Biochemist: What surface does this minibinder cover on the glutamine amidotransferase type-2 domain-containing protein from Curtobacterium sp. Leaf261? Here are the starting sequences.

Target: MDAHGSPARTTLAAHMNAMRQPRLDTDCTGRITVVADGSSAGTDERRAVLVDLGHAFVTTDDAELVAHLVERALAVDQDFVAAVRVAMVQLAGARPFVVLDAESGRLLLAEPAAWSGGVVRELTA

Binder: MDEAERIFRFYLRRPGLSPEEARARALREAIRRQMALQPPKPGASPEARERARERRRRLLDRD

Predicted complex (target, then binder):
């Protein structure tokens, strides 16, 4: 453990503290950590696709869904920014969420929109 | 031409959709179809593998 902890994890915690119903989850490998606010409606089909690919879900939290969506995008050689954009597009209308890649230390904020796909931007520590 | 572009052109024929809305819907649909065509993750159960094959079959039959 480094002496100061990760600046990215400090920034992630700050975003988590600003949410109404913060939830934290990871992908199957532990590489990807997601913090998101609550649960979105209408995600059953996205979850069903992931279950058919071998993922398991124990909550309805958006954080859990995003973690597995990002995992799937990375598995087909999308870079991290593109992978987060894939997850953001699948959650049209959701509240913002934050994704940490533990391998690079990079932290992304995704701000979904109803129809335009939203914005993904990198947060600096 | 990629699949998102084909779906986008299909949506553009519909009244009431702006080009931005049509492109967003096409991208979302294309990504969902691509994801469903992926091989199951390592360690997926035989049941998951069979469901994934059936879903791929339905998508290729243009459901």
């Amino acid at each position: 453990m480094d002496a100061h902890g990760s600046p990215a994890r400090t920034t992630l915690a700050a975003h988590m503290n600003a949410m109404r119903q913060p939830r934290l989850d990871t992908d199957c490998t532990g590489r990807i950590t997601v913090v998101a606010d609550g649960s979105s409606a209408g995600t059953d089909e996205r979850r069903a696709v992931l279950v058919d690919l071998g993922h398991a879900f124990v909550t309805t939290d958006d954080a859990e869904l995003v973690a597995h969506l990002v995992e799937r995008a990375l598995a087909v050689d999308q870079d991290f920014v593109a992978a987060v954009r894939v997850a953001m597009v699948q959650l049209a209308g959701a509240r913002p969420f934050v994704v940490l890649d533990a391998e690079s230390g990079r932290l992304l904020l995704a701000e979904p929109a109803a129809w335009s796909g939203g914005v993904v931007r990198e947060l600096t520590a | 031409m990629d699949e998102a572009e084909r779906i986008f052109r299909f949506y553009l024929r519909r009244p009431g959709l702006s080009p931005e809305e049509a492109r967003a819907r096409a991208l979302r649909e294309a990504i969902r179809r691509q994801m469903a065509l992926q091989p199951p993750k390592p360690g997926a159960s035989p049941e998951a593998r069979e469901r994934a094959r059936e879903r791929r079959r339905r998508l290729l039959d243009r459901d």

Structural biologist: It covers a mostly helical face. The target's Val49, Leu50, Leu53, Leu69, Val76 and Val89 offer nonpolar surface, alongside charged Glu45, Arg46, Asp52 and Arg72 and a loop bearing Trp115. The binder meets it with its second and third helices and the loop between them. All structures and binding changes here are predicted, not measured.

Biochemist: Take the starting binder as the baseline. What does R49Y+R51Y do?

Structural biologist: Both arginines sit in the binder's third helix. Arg49 only grazes the target's Asp52, while Arg51 forms a salt bridge with it. This design is much less likely to bind, by the model, and has no reliable placement. Tyrosine cannot replace the positive charge, which may be the problem.

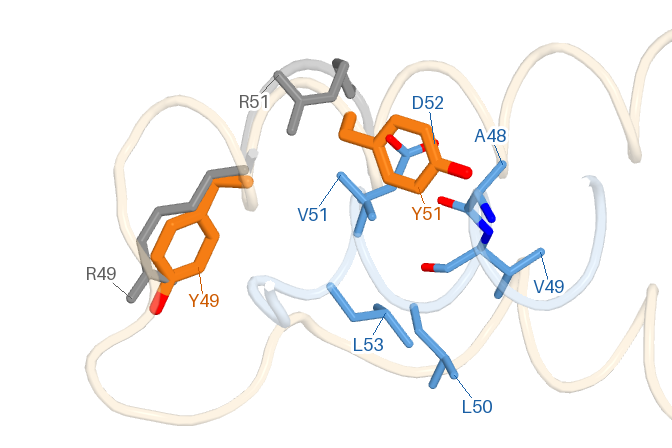
R49Y+R51Y overlaid on the baseline pose near the target's Val49, Asp52 and Leu53, with old side chains gray, new ones orange and target residues blue. Each close-up shows one of several predicted models, with close polar atoms joined by dashes; the text goes by what most predictions agree on, which may be fewer bonds.

Biochemist: What about Q38K+K41P, in the binder's loop?

Structural biologist: Gln38 hydrogen-bonds to the target's Arg72, and Lys41 makes a backbone hydrogen bond with the target's Leu53. Predicted binding is sharply reduced, and the pose becomes uncertain. Lysine would bring like charge toward Arg72, and proline has no backbone NH to donate, so either could be responsible.

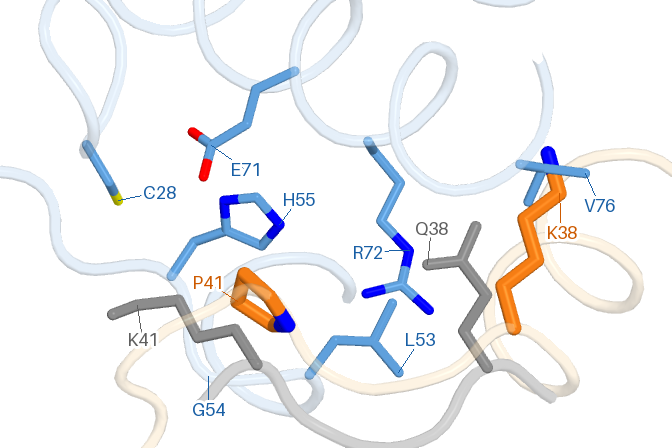
Q38K+K41P with the target's Leu53, His55, Arg72 and Val76.

Biochemist: And A24L+R32Y, in the second helix?

Structural biologist: Ala24 touches the target's Trp115 and Ser116, and Arg32 forms a salt bridge with its Glu45. The pair is expected to enhance affinity greatly and becomes the baseline. Leu24 reaches the target's Gly117. Tyr32 hydrogen-bonds to Glu45 and lies against the target's Arg46 and Val49, so it plausibly keeps a polar partner while covering more surface.

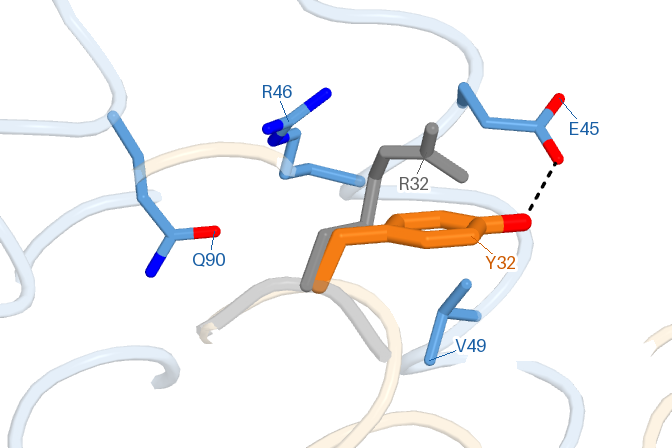
R32Y with the target's Glu45, Arg46 and Val49.

Biochemist: How does A44Q+A52Q fare?

Structural biologist: The binder's loop residue Ala44 skims the target's Leu53 and Gly54, and its third-helix Ala52 rests against the target's Asp52. The design is far inferior by the score, with no dependable pose. Glutamine may be too large for one or both spots.

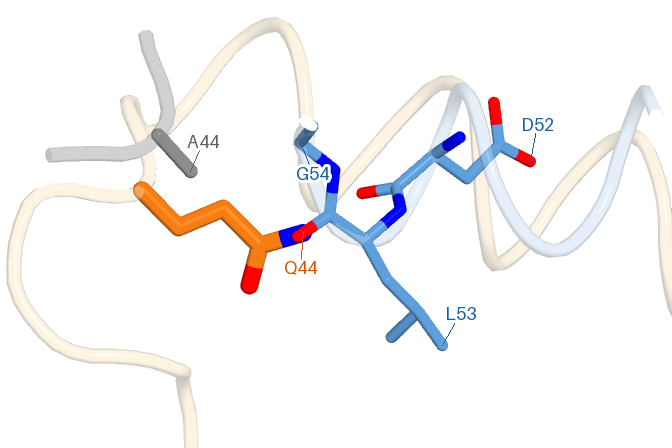
A44Q overlaid on the baseline pose beside the target's Asp52, Leu53 and Gly54.

Biochemist: What happens with Q38N+P40R?

Structural biologist: Gln38 bonds to the target's Arg72 and touches Val76, while the binder's Pro40 leans on the target's Leu53. The model makes binding much less likely and cannot settle on a placement. Asparagine may be too short for those hydrogen bonds, and losing proline may loosen the loop.

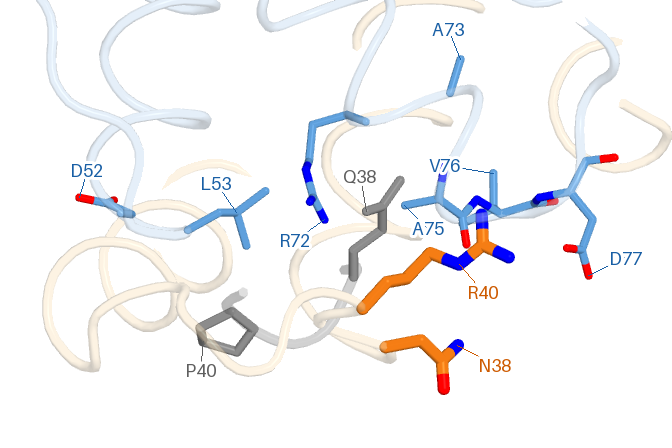
Q38N+P40R overlaid on the baseline pose near the target's Leu53, Arg72 and Val76.

Biochemist: And L27V+A44W?

Structural biologist: Leu27, in the second helix, contacts the target's Val89, and Ala44 lies just off its Leu53 and Gly54. Predicted binding is greatly reduced, again without a trustworthy pose. Tryptophan could crowd the loop, though the shorter valine is not ruled out.

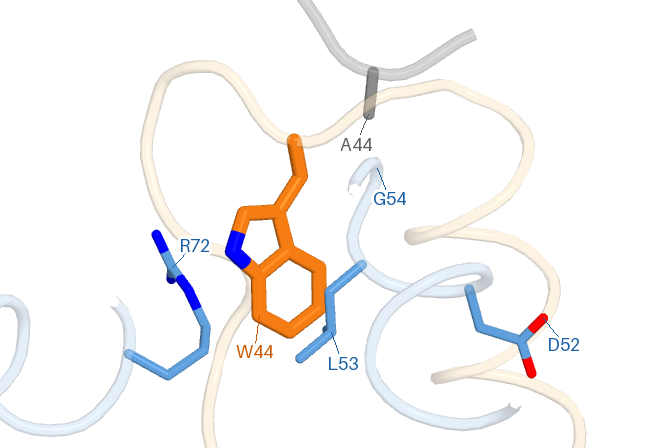
A44W overlaid on the baseline pose beside the target's Asp52, Leu53 and Gly54.

Biochemist: What does A4E+K41M change?

Structural biologist: Ala4, in the first helix, has no lasting target contact. Lys41 bonds to the backbone of the target's Leu53 and lies along His55 and Arg72. This design is superior by the score and becomes the baseline. Met41 keeps those contacts, and Glu4 makes none. Removing a positive charge beside Arg72 may help, but the contacts do not separate the mutations.

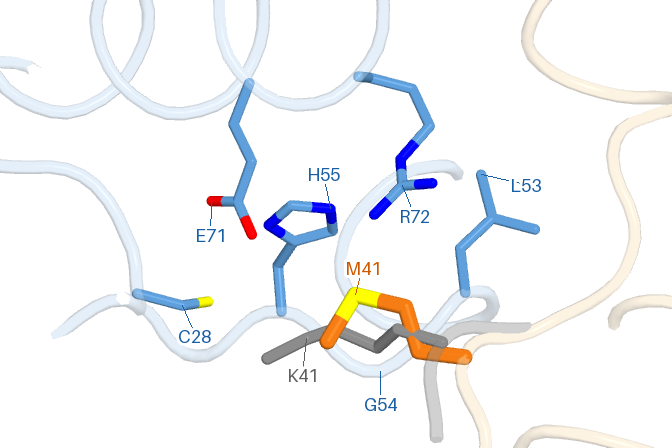
K41M with the target's Leu53, His55 and Arg72.

Biochemist: How about L24I+A44I?

Structural biologist: Leu24 touches the target's Trp115 and Gly117, and Ala44 brushes its Asp52 to Gly54. These mutations are expected to reduce affinity substantially. Ile24 trades Gly117 for Ser116, Ile44 gains nothing, and the binder shifts, losing the hydrogen bond from Gln38 to the target's Arg72 backbone. Either branched side chain might force that movement.

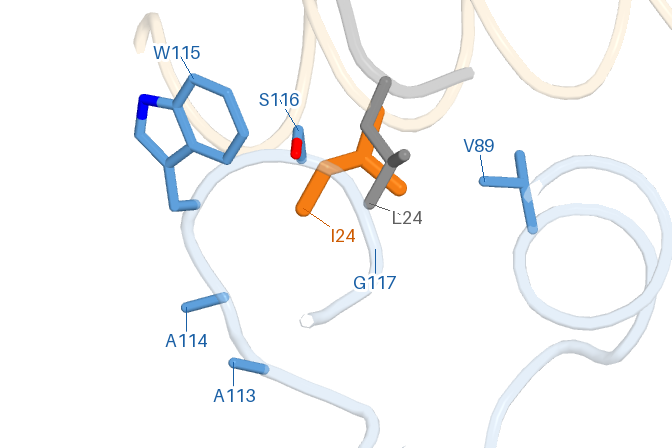
L24I with the target's Trp115, Ser116 and Gly117.

Biochemist: And R28Y+R55L?

Structural biologist: The binder's second-helix Arg28 hydrogen-bonds to the backbone of the target's Val89. Its third-helix Arg55 forms salt bridges with the target's Glu45 and Asp52. Binding is far less likely, by the model, and no convincing pose emerges. Leucine cannot pair with those acids, and tyrosine may not reproduce the backbone bond.

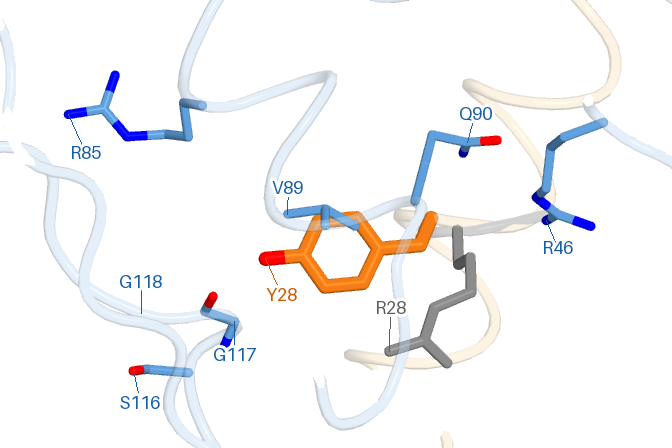
R28Y overlaid on the baseline pose near the target's Arg46, Val89 and Gln90.

Biochemist: What comes of E20R+Y32H?

Structural biologist: The binder's Glu20 rests against the target's Trp115, and Tyr32 hydrogen-bonds to its Glu45. Predicted binding is reduced. Arg20 hardly reaches Trp115, while His32 keeps tyrosine's packing but loses the hydrogen bond. A ring alone may not suffice at position 32, though the weaker Trp115 contact could also contribute.

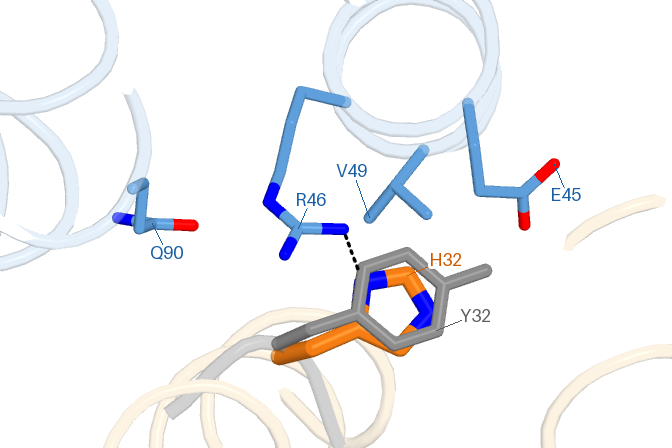
Y32H with the target's Glu45, Arg46 and Val49.

Biochemist: And L24A+L27V?

Structural biologist: Leu24 meets the target's Trp115 and Gly117, and Leu27 meets its Val89. Predicted binding is essentially unchanged, so the baseline stays. Ala24 retains Trp115, and Val27 only grazes Val89. Neither leucine seems essential, which suggests that Tyr32 drove the gain from A24L+R32Y and Trp44 the loss from L27V+A44W.

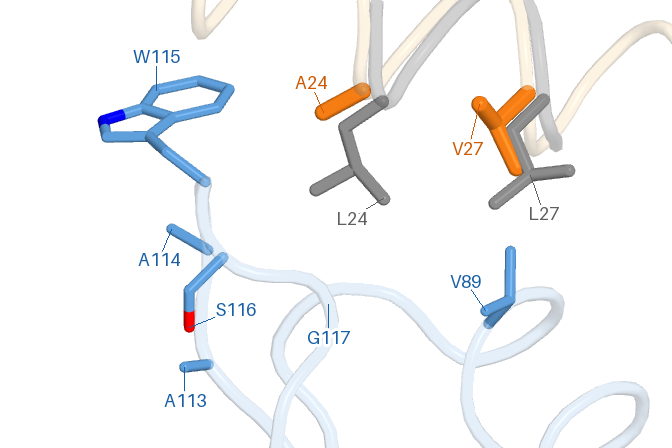
L24A+L27V with the target's Val89, Trp115 and Gly117.

Biochemist: What about I31T+A48G?

Structural biologist: Ile31, in the second helix, contacts the target's Val86, Val89 and Gln90. Ala48, in the third, touches its Asp52. This design is more likely to bind, by the model, and is carried forward as the baseline. Thr31 keeps only Val86, Gly48 scarcely meets Asp52, and the binder's Gln34 now reaches the target's Val76. Smaller side chains may let the helices settle differently, but the contacts give no clear explanation.

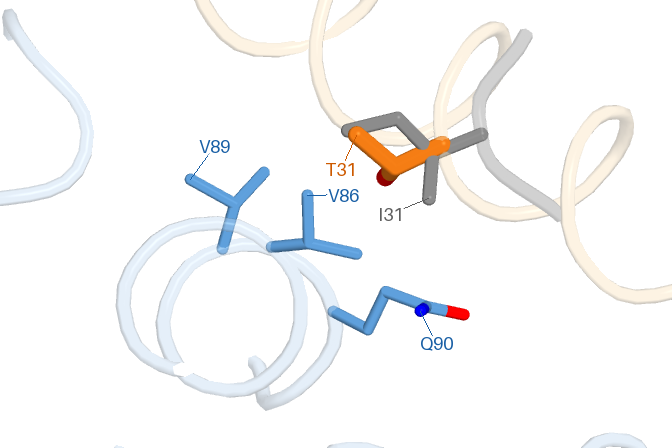
I31T with the target's Val86, Val89 and Gln90.

Biochemist: How does D2S+P40S compare?

Structural biologist: The binder's Asp2 has no stable target contact, and Pro40 lies against the target's Leu53. The design is about level by the score and is not kept. Ser2 stays clear of the target and Ser40 still touches Leu53, so proline seems dispensable in this setting.

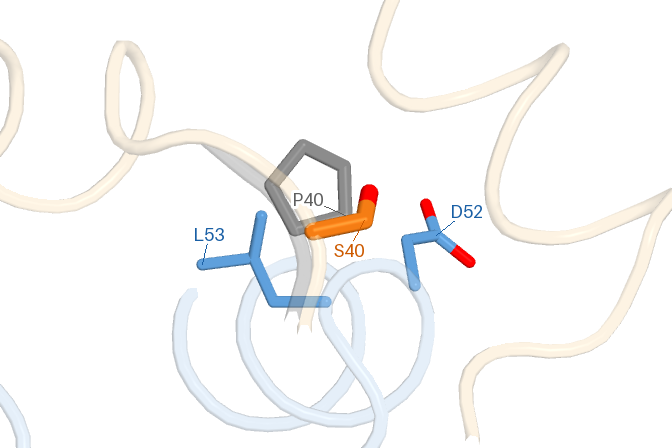
P40S with the target's Asp52 and Leu53.

Biochemist: And L27Y+P40S?

Structural biologist: Leu27 contacts the target's Val89, and Pro40 its Leu53. Together the mutations are expected to reduce affinity greatly. Ser40 keeps Leu53 and Tyr27 adds the target's Arg85, but the binder's Met35 loses the target's Arg46 and Val49. Since Ser40 was just tolerated, the tyrosine or the combination may be responsible.

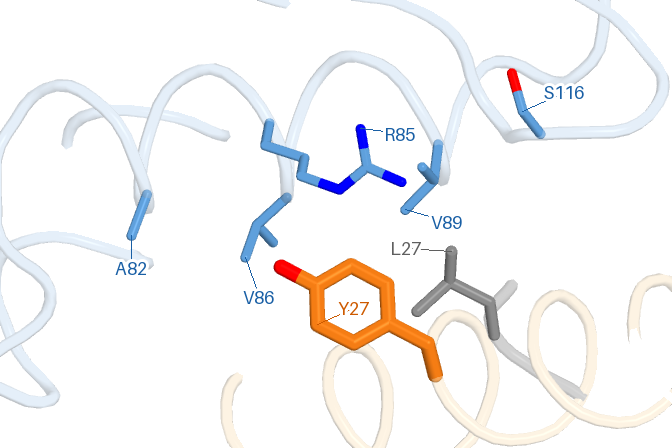
L27Y with the target's Arg85 and Val89.

Biochemist: What about L27Y+Q34K?

Structural biologist: Leu27 again starts against the target's Val89, and Gln34 against its Val76. Predicted binding is about unchanged, and the baseline stands. Tyr27 reaches Arg85, Lys34 keeps Val76, and the binder's Leu24 gains contacts. Met35 suffers the same losses as before, so those alone cannot explain the previous drop. The effect of Tyr27 apparently depends on its partner mutation.

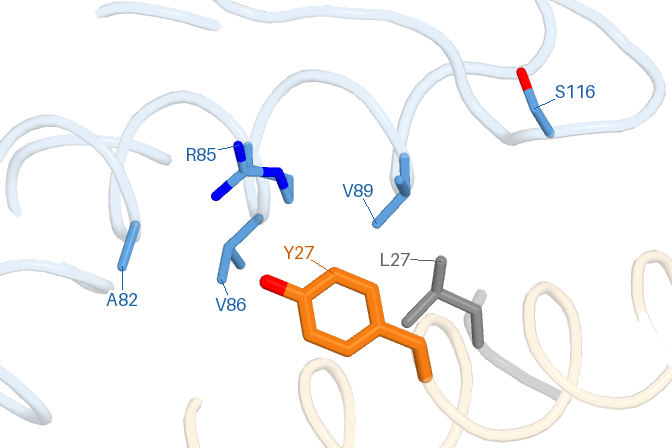
L27Y with the target's Arg85, Val86 and Val89.

Biochemist: What does Q38R+R49K do?

Structural biologist: Gln38 hydrogen-bonds to the side chain and backbone of the target's Arg72, while the binder's Arg49 only brushes Asp52. The design is inferior by the score. Lys49 remains peripheral. Arg38 keeps a backbone hydrogen bond but puts positive charge beside Arg72, and the binder's Arg55 loses its salt bridge to Glu45. Both effects plausibly cost something.

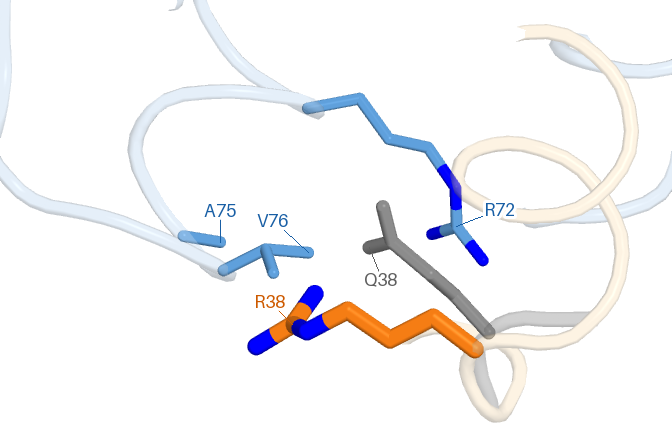
Q38R with the target's Arg72, Ala75 and Val76.

Biochemist: And A36W+G48N?

Structural biologist: The binder's Ala36, in the second helix, skims the target's Val49, and Gly48 skims its Asp52. Predicted binding is strongly reduced. Trp36 meets Val49 and Leu53, and Asn48 meets Asp52, but the binder's Tyr32 loses its hold on Glu45 and Val49. The added bulk seems to displace a more useful interaction.

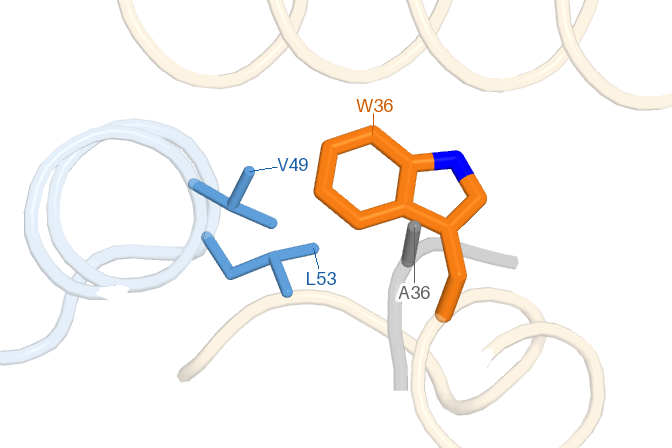
A36W with the target's Val49 and Leu53.

Biochemist: How does Q34H+R55N fare?

Structural biologist: Gln34 touches the target's Val76, and Arg55 bridges its Glu45 and Asp52. This design is much less likely to bind, by the model. His34 keeps Val76, but Asn55 has no lasting target contact. Losing the salt bridges is the likeliest cause, consistent with the earlier design carrying R55L.

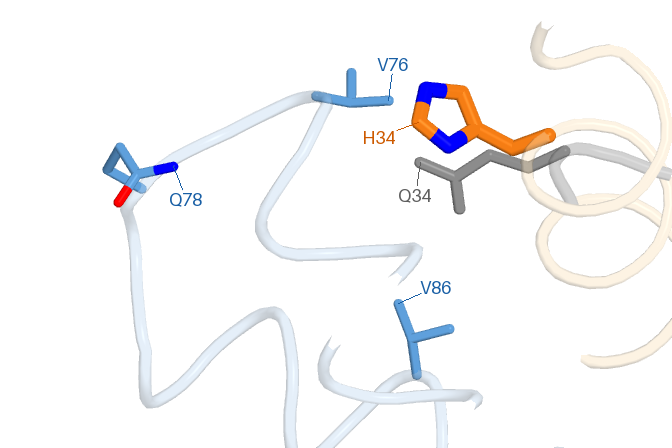
Q34H with the target's Val76, Gln78 and Val86.

Biochemist: And Q34F+A52L?

Structural biologist: Gln34 rests on the target's Val76, and the binder's Ala52 lightly touches the target's Asp52 and Leu53. The design is far inferior by the score. Phe34 keeps Val76 and Leu52 makes fuller contact with both its neighbors, while the binder's Met35 loses Arg72. The contacts explain little, though crowding at position 52 would also fit the design carrying A52Q.

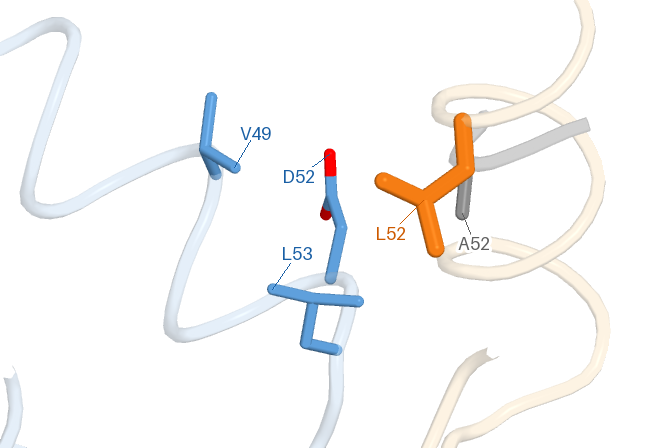
A52L with the target's Val49, Asp52 and Leu53.

Biochemist: Which design is best overall?

Structural biologist: The one carrying A4E+A24L+I31T+R32Y+K41M+A48G. Its predicted binding is greatly improved over the start, and its interface is modelled with confidence.

Final binder: MDEEERIFRFYLRRPGLSPEEARLRALREATYRQMALQPPMPGASPEGRERARERRRRLLDRD

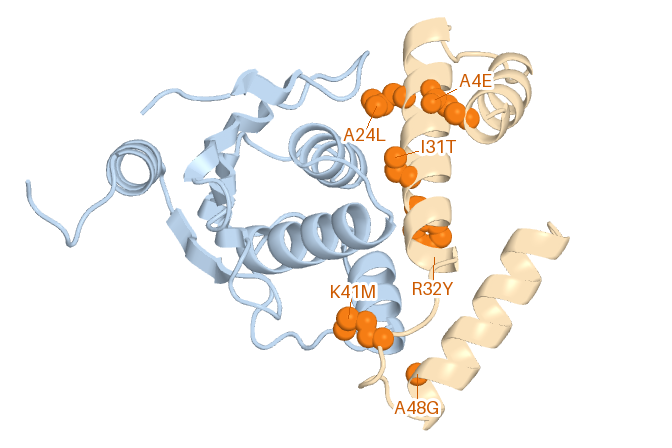
The whole final complex, with the target pale blue, the binder pale orange and side chains that differ from the start as orange spheres.

Biochemist: So what does this target want from a binder?

Structural biologist: The predictions favor a nonpolar center with well-matched polar contacts around it. The binder's Met35, never varied, sits against the target's Val49, Leu50 and Leu69. Tyrosine at binder position 32 covers the target's Arg46 and Val49 while hydrogen-bonding to Glu45. Arginines at 51 and 55 pair with the target's Asp52, the latter also with Glu45, and arginine at 28 bonds to the Val89 backbone. In the binder's loop, neutral glutamine at 38 suits the target's Arg72, as does methionine at 41, whose backbone bonds to Leu53.

Small residues are favored at binder positions 31, 36, 44, 48 and 52, while 24, 27 and 40 tolerate some changes, depending on what accompanies them. The predictions argue against adding bulk beside the target's Asp52 and Leu53, placing positive charge near its Arg72, or removing the arginines that meet its acids. Because the mutations all come in pairs, these preferences at single positions remain inferences.